# Shaping a minibinder against a Dyadobacter DUF4406 protein

A tryptophan is the only aromatic residue in this binding site on the DUF4406 domain-containing protein from Dyadobacter. Beyond it stretches a largely helical surface of hydrophobic, acidic and basic side chains. All structures and binding changes described here are computed, not measured.

Target sequence: MKKIYISGKITGVPIEQARAKFAEAERILMCSGMDPVNPMKNGLPETASWKEHMVEDIEMLLDCQAILMLSCWRTSKGAKIKKAIAEQMGMEILTFKERNIDQKNSGAIRQS

Starting binder, 76 residues: MELVEDLFELFIEWARSARNLKDFIRSFVDFIQEFEERYDDDDDDDDDDEIEIEAEAMFRFIAFLLREKGWRFQRQ

The two are predicted to dock like this:
């Protein structure tokens, strides 16, 4: 099963709003037959530092075959960094903006 | 300005001394934080071009080191 890392803005967003946005992406990916990797479930407490989160998140990302960029990523330094890593590792870059491909089966798209 | 190249040389030394993937990632994150402390004096950062260029060089080097260390995650 293809592992997809979900990347988006977490810092500076109300925690419940971020959880909901990542959970929605998670549900869509599972409905598409993929294995989502949600960084909000990395096992760290909410009080963990930015560095601690980044280290765990990058380790999780490196175990994935693709990265899904949520629409808020452009305002997130952490998400930009993880996108750049994914590109250099040759991972597939996905977004939700392509609705023509498979509307009945998936809200996720493949783009590179 | 050649400060970015000095940071890369320091990062190379740290990365070569890493004993496992986690240590390597830790060194990379330390490098990013050091880079930000030297280049981000203002809070209104909408300039994507300059940061993107430097980040691309860093991440290209990351991929190289991962390949050199044999810590590949590519299964295809």
């Amino acid at each position: 099963m293809k592992k997809i890392y979900i990347s988006g803005k977490i810092t500076g967003v109300p925690i419940e709003q971020a959880r909901a946005k990542f959970a929605e992406a998670e549900r869509i990916l599972m409905c598409s037959g993929m294995d989502p990797v949600n960084p909000m479930k990395n096992g760290l407490p909410e009080t963990a530092s930015w560095k601690e989160h980044m280290v765990e998140d990058i380790e999780m990302l490196l175990d994935c075959q693709a990265i899904l960029m949520l629409s808020c990523w452009r305002t997130s330094k952490g998400a930009k960094i993880k996108k750049a890593i994914a590109e250099q590792m040759g991972m597939e870059i996905l977004t939700f903006k392509e609705r023509n491909i498979d509307q009945k089966n998936s809200g996720a798209i493949r783009q590179s | 300005m050649e400060l970015v190249e000095d940071l890369f040389e320091l990062f190379i030394e740290w990365a070569r001394s890493a004993r496992n993937l986690k240590d390597f990632i830790r060194s990379f994150v330390d490098f990013i934080q050091e880079f930000e402390e030297r280049y981000d004096d203002d809070d209104d950062d909408d300039d994507d071009d300059e940061i993107e260029i430097e980040a691309e060089a860093m991440f290209r080097f990351i991929a190289f080191l991962l390949r050199e260390k044999g810590w590949r995650f590519q299964r295809q």

That tryptophan, W50, meets Q33 on the binder's second helix, which also covers target V55, I58, L62 and I81. The binder's third helix lies against target A84, I85, Q88 and M89, and its tail reaches target L62. Each round adds mutations to the running best, initially the starting binder.

## The two helices at the interface

Would mutating L to R at position 21, A to R at position 55 and F to Y at position 73 hurt the binder's grip?

No, predicted binding holds steady, and the running best is unchanged. Binder R21 keeps the leucine's contact with target L62 and adds a salt bridge to D63. However, binder Y73 lets go of target L62, D48 loses its bridge to target K80, and R55 finds no partner. Gains and losses may cancel.

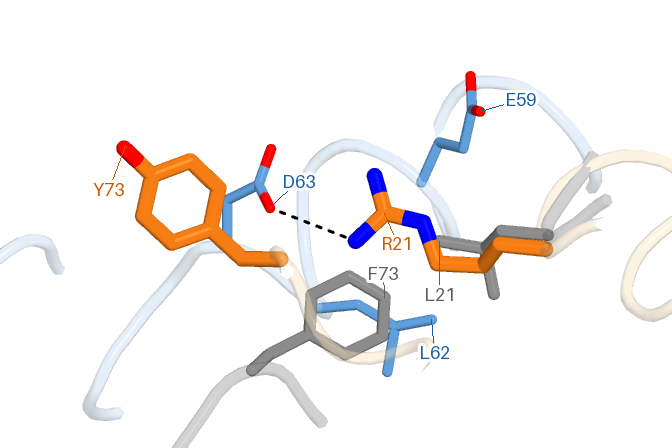
L to R at position 21 and F to Y at position 73, with old side chains gray, new ones orange, and target E59, L62 and D63 blue. In every panel, a dashed line is a polar contact in that particular model; a bond that most other predictions lack is treated as absent in the text.

Does the binder gain or lose affinity with K to G at position 22, E to A at position 36 and R to K at position 75?

It loses predicted affinity, and the mutations are dropped. Binder K22 normally lies across target V55 and pairs with E56 and E59, while binder E36 pairs with target K77. The variant cannot be placed reliably, but lost charge pairing and a helix-loosening glycine are plausible causes.

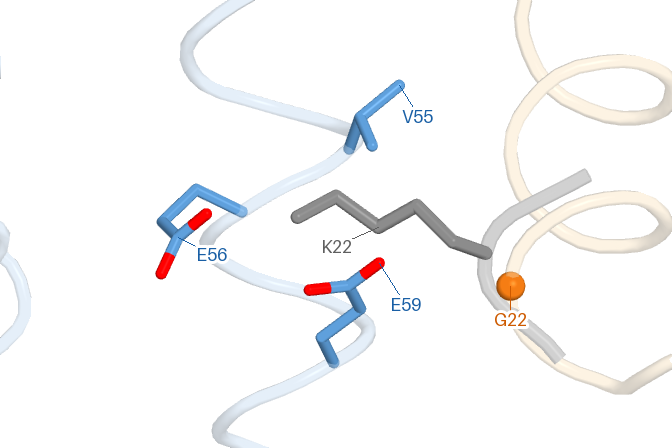
K to G at position 22, beside target V55, E56 and E59.

Can you tell whether F to L at position 59, A to M at position 63 and L to I at position 66 improve or worsen binding?

Neither; the prediction is neutral, so none is kept. On the third helix, the smaller L59 retains target A84 and I85 but gives up I81 and Q88. The longer M63 reaches target M89 as position 66 releases it, perhaps compensating.

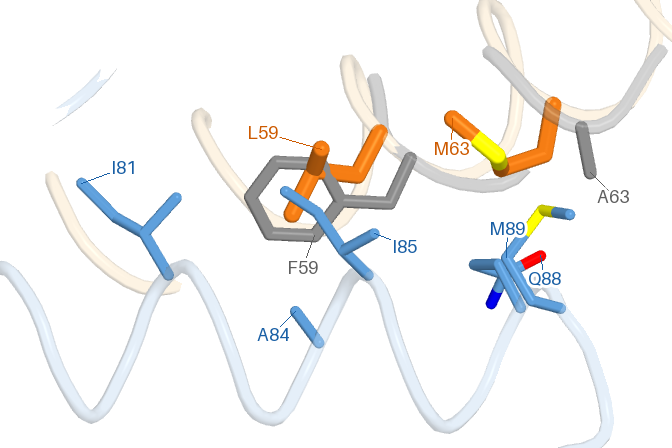
F to L at position 59 and A to M at position 63, with target I81, A84, I85, Q88 and M89.

Would I to V at position 25, R to N at position 26 and L to Y at position 66 loosen the binder's hold?

Yes, binding is expected to weaken, and the running best stays. Binder I25 normally nestles among target V55, I58, E59 and L62, R26 grazes target K51 and V55, and L66 meets target M89. Asparagine suits helices poorly and tyrosine needs extra room, but without a dependable model of the complex the cause remains open.

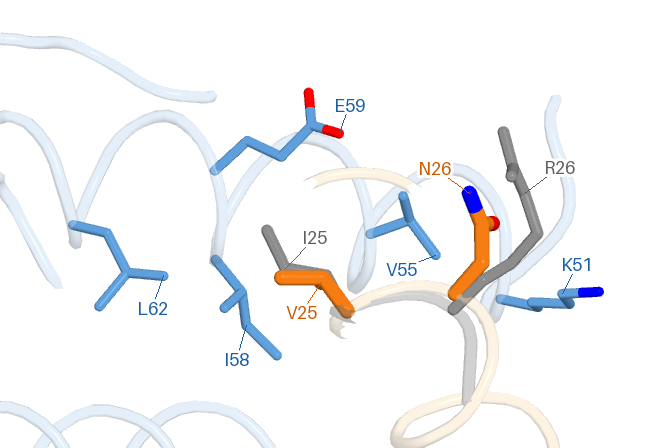
I to V at position 25 and R to N at position 26, with target K51, V55, I58, E59 and L62.

Is affinity gained or lost with L to I at position 21, D to Q at position 30 and R to K at position 75?

Neither; computed affinity is conserved, and nothing carries forward. Binder I21 still rests on target L62, Q30 replaces a salt bridge to target K51 with a hydrogen bond, and K75 loses only a faint touch on target Q65. A negative charge at position 30 appears dispensable.

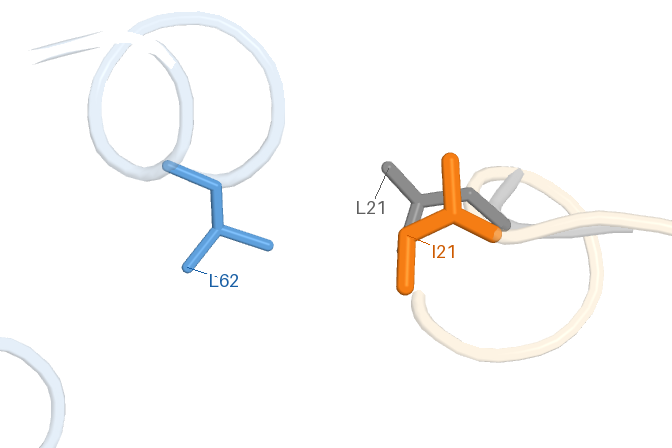
L to I at position 21, beside target L62.

## The patch around target Q88 and M89

Does binding improve or worsen with D to N at position 48, E to H at position 56 and A to F at position 63?

It looks unchanged in the prediction, so the running best remains. Where the alanine meets only target Q88, binder F63 also covers I85 and M89. Neutral N48, in a binder loop, forfeits the salt bridge to target K80, possibly offsetting that gain. Binder position 56 just brushes Q88 either way.

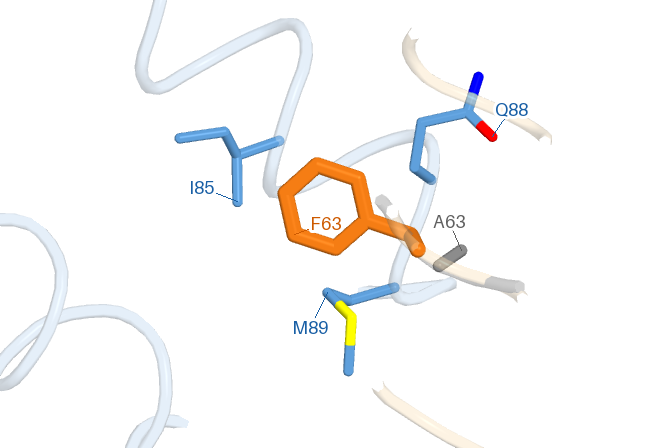
A to F at position 63, with target I85, Q88 and M89.

Would D to E at position 6, E to S at position 36 and A to I at position 63 hurt binding?

No, modelled binding stays level, and the variant is set aside. Binder position 6 makes no lasting contact, and I63 trades target Q88 for M89. The short S36 loses the salt bridge to target K77, suggesting that this pairing is not essential.

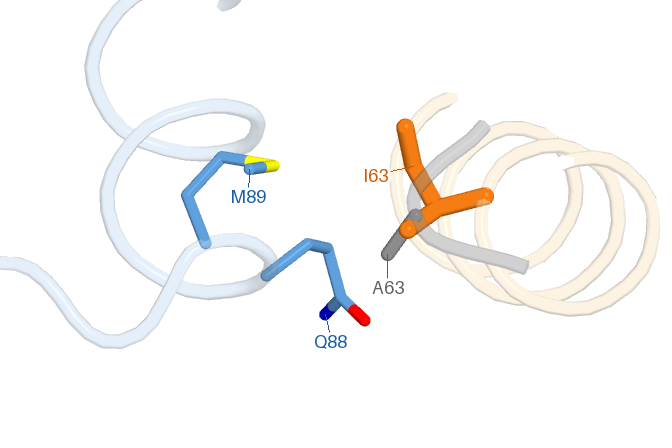
A to I at position 63, with target Q88 and M89.

Does affinity rise or fall with F to W at position 59, A to L at position 63 and F to W at position 73?

Predicted affinity does neither, so the running best stands. All the new side chains reach target M89, but binder W59 exchanges target I81 and A84 for L62, and binder I32 also leaves I81. The added bulk seems to redistribute packing without improving it.

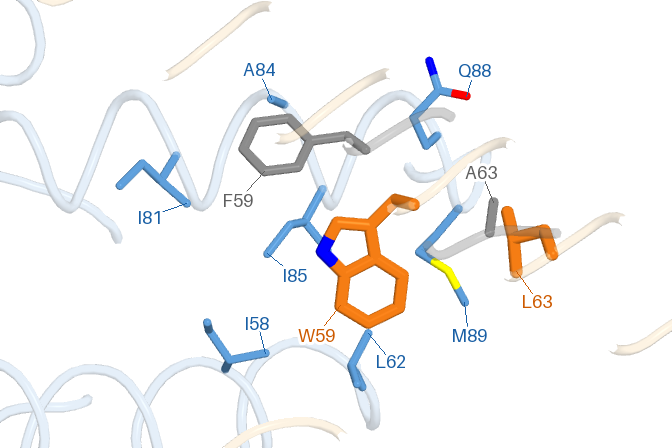
F to W at position 59 and A to L at position 63, with target L62, I81, A84, I85, Q88 and M89.

## The hydrophobic face of the second helix

Can you tell whether I to T at position 25, F to Y at position 28 and Q to K at position 76 help or harm binding?

They harm predicted binding severely and are discarded. Binder I25 and F28 normally share target I58, with F28 also covering I81 and I85, while binder Q76 is peripheral. No trustworthy arrangement emerges, but both threonine and tyrosine would bring a hydroxyl onto a greasy surface, where burial is probably costly.

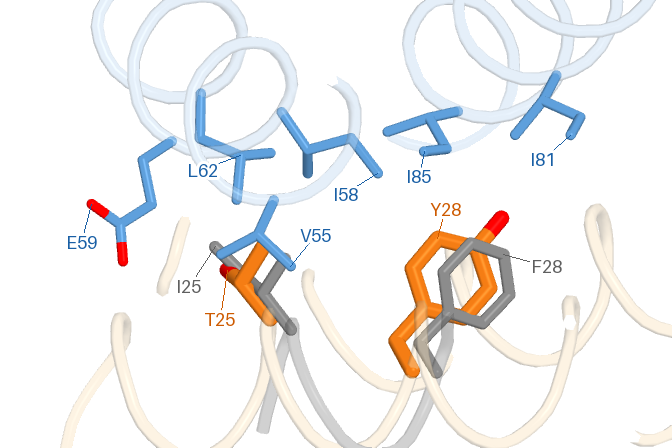
I to T at position 25 and F to Y at position 28, with target V55, I58, E59, L62, I81 and I85.

Would K to I at position 22, I to R at position 32 and D to E at position 48 weaken the grip?

Yes, the predicted loss is large, and none is retained. The binder's placement becomes uncertain. Isoleucine cannot replace K22's salt bridges to target E56 and E59, and arginine puts a charge where I32 meets target I81. Either seems likelier to matter than lengthening the acid facing target K80.

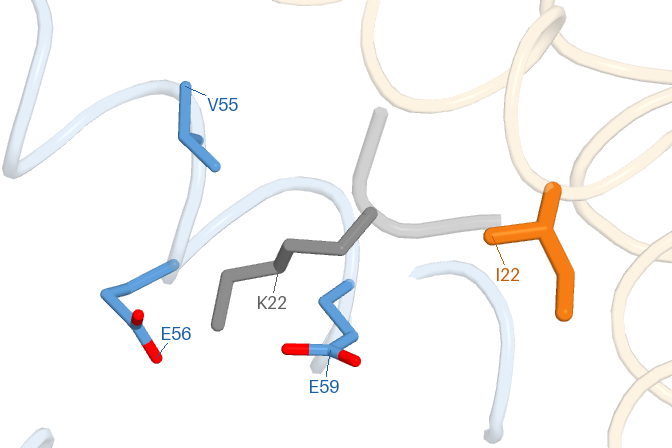
K to I at position 22, overlaid on the earlier design's pose, with target V55, E56 and E59.

Is affinity gained or lost with F to Q at position 28, V to I at position 29 and R to K at position 75?

Computed affinity falls, leaving the running best in place. The variant has no clear binding geometry. Polar Q28 may poorly replace the ring against target I58, I81 and I85, and I29 may crowd target K51, M54 and V55. Lysine at position 75 also appears in a neutral round, making it a weaker suspect.

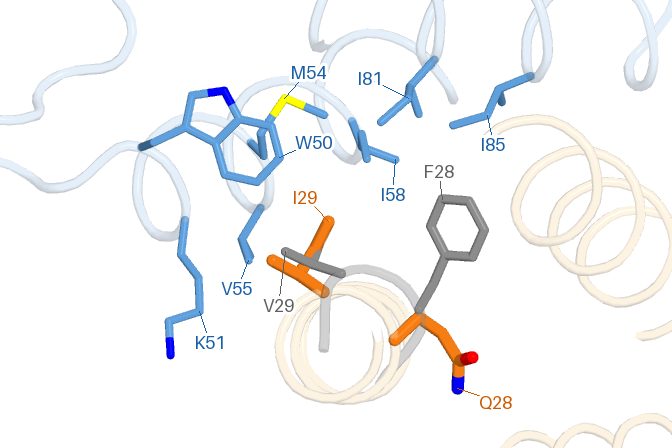
V to I at position 29 and F to Q at position 28, with target K51, M54, V55, I58, I81 and I85.

## The third helix and the tail

Do A to R at position 55, A to L at position 63 and Q to A at position 74 improve or worsen binding?

They improve predicted binding, and this variant becomes the running best. Binder L63 extends beyond target Q88 to I85 and M89. Where Q74 only skims target M89, A74 settles against target D63 with a backbone hydrogen bond. Binder R55 has no stable partner, and some contacts lapse, including binder F28's with target I58. R55 and L63 each appear in neutral rounds, which hints at the tail or the combination without isolating either.

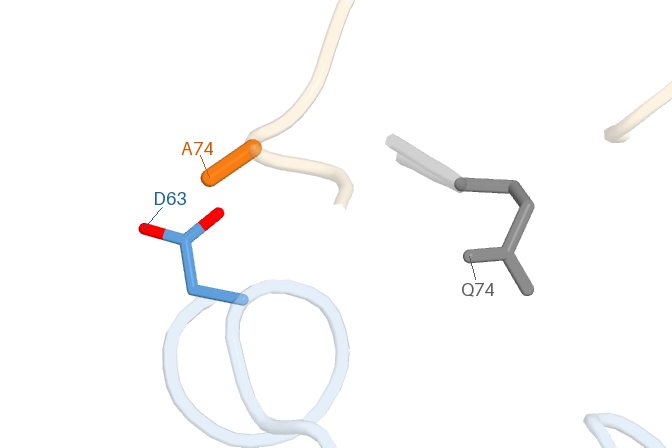
Q to A at position 74 beside target D63, with the old binder overlaid on the new pose.

Would L to R at position 21, F to A at position 59 and R to L at position 75 hurt the binder's hold?

No, they are predicted to strengthen it, and all join the running best. Binder R21 bridges to target E59 and D63, although K22 gives up its own bridge to E59. Position 75, previously unengaged, now rests on target Q65 and M91. Small A59 fits against target A84, I85 and Q88, perhaps letting the helix sit closer, as binder R55 reaches target K80 and I81 and F28 regains I58. The credit cannot be divided.

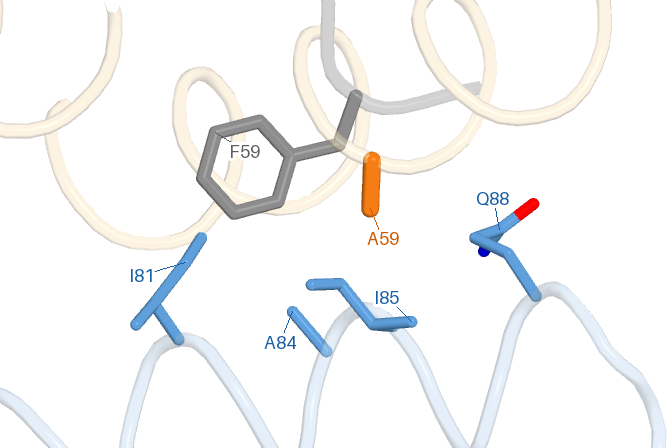
F to A at position 59, with target I81, A84, I85 and Q88.

## The surface around target V55

Does the binder gain or lose affinity with K to W at position 22, V to F at position 29 and R to H at position 60?

It loses a great deal of predicted affinity, so these are dropped. With no reliable structure for the variant, the likely reasons come from the old contacts. Binder W22 cannot form the salt bridge to target E56, and F29 may overfill the valine's place against target K51, M54 and V55. Binder R60's contact with target Q88 is also at risk.

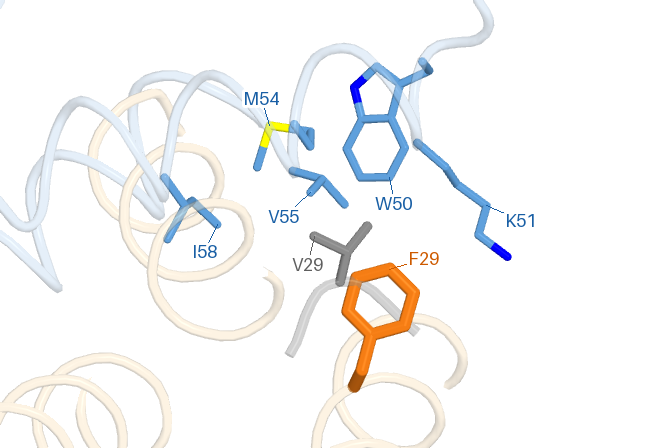
V to F at position 29, overlaid on the earlier design's pose, with target W50, K51, M54, V55 and I58.

Can you tell whether L to D at position 10, I to V at position 25 and I to L at position 62 improve or worsen binding?

Modelled binding improves, and all carry forward. The binder's new L62 reaches target I85, which the isoleucine does not. Binder V25 keeps target V55 and I58 but releases E59 and L62, while binder R21 adds a hydrogen bond to the backbone of E59. Contacts reveal no role for binder D10. Valine at position 25 also appears in an earlier losing round, so its surroundings or companion mutations probably matter.

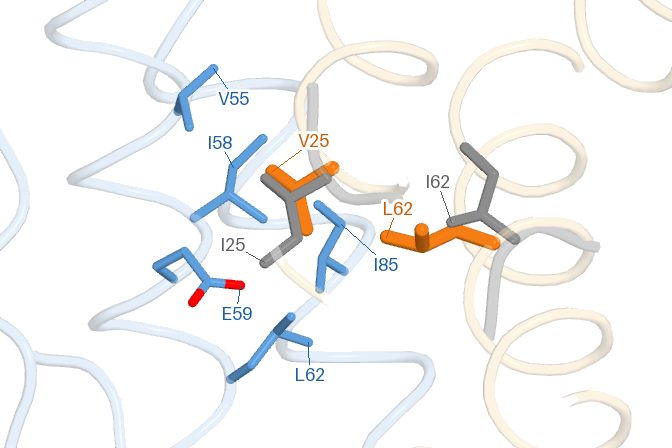
I to V at position 25 and I to L at position 62, with target V55, I58, E59, L62 and I85.

Would V to F at position 29, E to M at position 36 and D to A at position 47 hurt binding?

Yes, predicted binding drops sharply, and the running best stays. The variant cannot be positioned with confidence. Binder A47 cannot keep the salt bridge to target K80, and M36 removes an acid beside target K77, though serine is tolerated there. Phenylalanine at position 29 again accompanies a large loss, which suggests crowding without proving it.

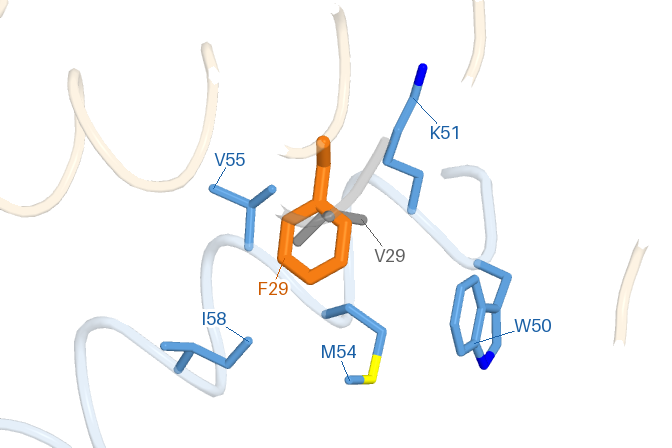
V to F at position 29, with target W50, K51, M54, V55 and I58.

## The whole interface

The best design comes from round 15 and includes the mutations of rounds 12 and 13. It is predicted to bind far better than the start, with a confidently modelled interface.

Final sequence: MELVEDLFEDFIEWARSARNRKDFVRSFVDFIQEFEERYDDDDDDDDDDEIEIEREAMARFLLFLLREKGWRFALQ

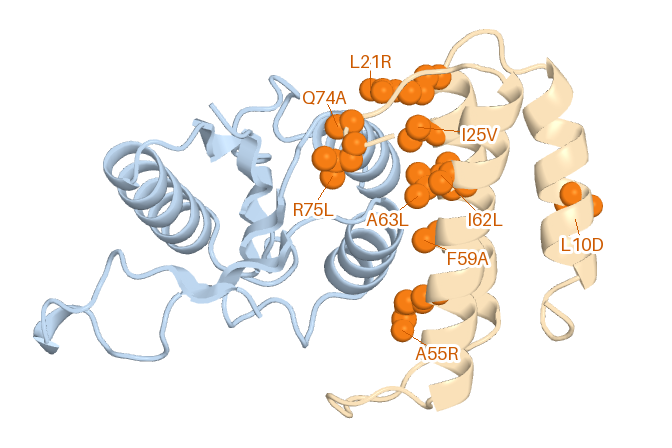
The final complex, with the target pale blue, the binder pale orange and side chains that differ from the start as orange spheres.

The predictions favor a second helix with a hydrophobic face: valine or isoleucine at position 25, F28, a compact V29 and I32, together covering target M54, V55, I58 and I81. Beside it, they favor positive residues at binder positions 21 and 22, facing target E56, E59 and D63.

On the third helix, the favored combination is a small A59 with leucines at positions 62 and 63, against target A84, I85, Q88 and M89. In the tail, it is a small A74 whose backbone lies by target L62 and D63, and a hydrophobic L75 against target Q65 and M91.

Salt bridges from binder positions 30, 36 and 48 look optional, and extra bulk on the third helix brings no consistent predicted gain. Although the mutations come in groups and none is judged alone, the predictions argue against polar or charged groups at positions 25, 28 and 32, larger side chains at position 29, and losing the lysine at position 22.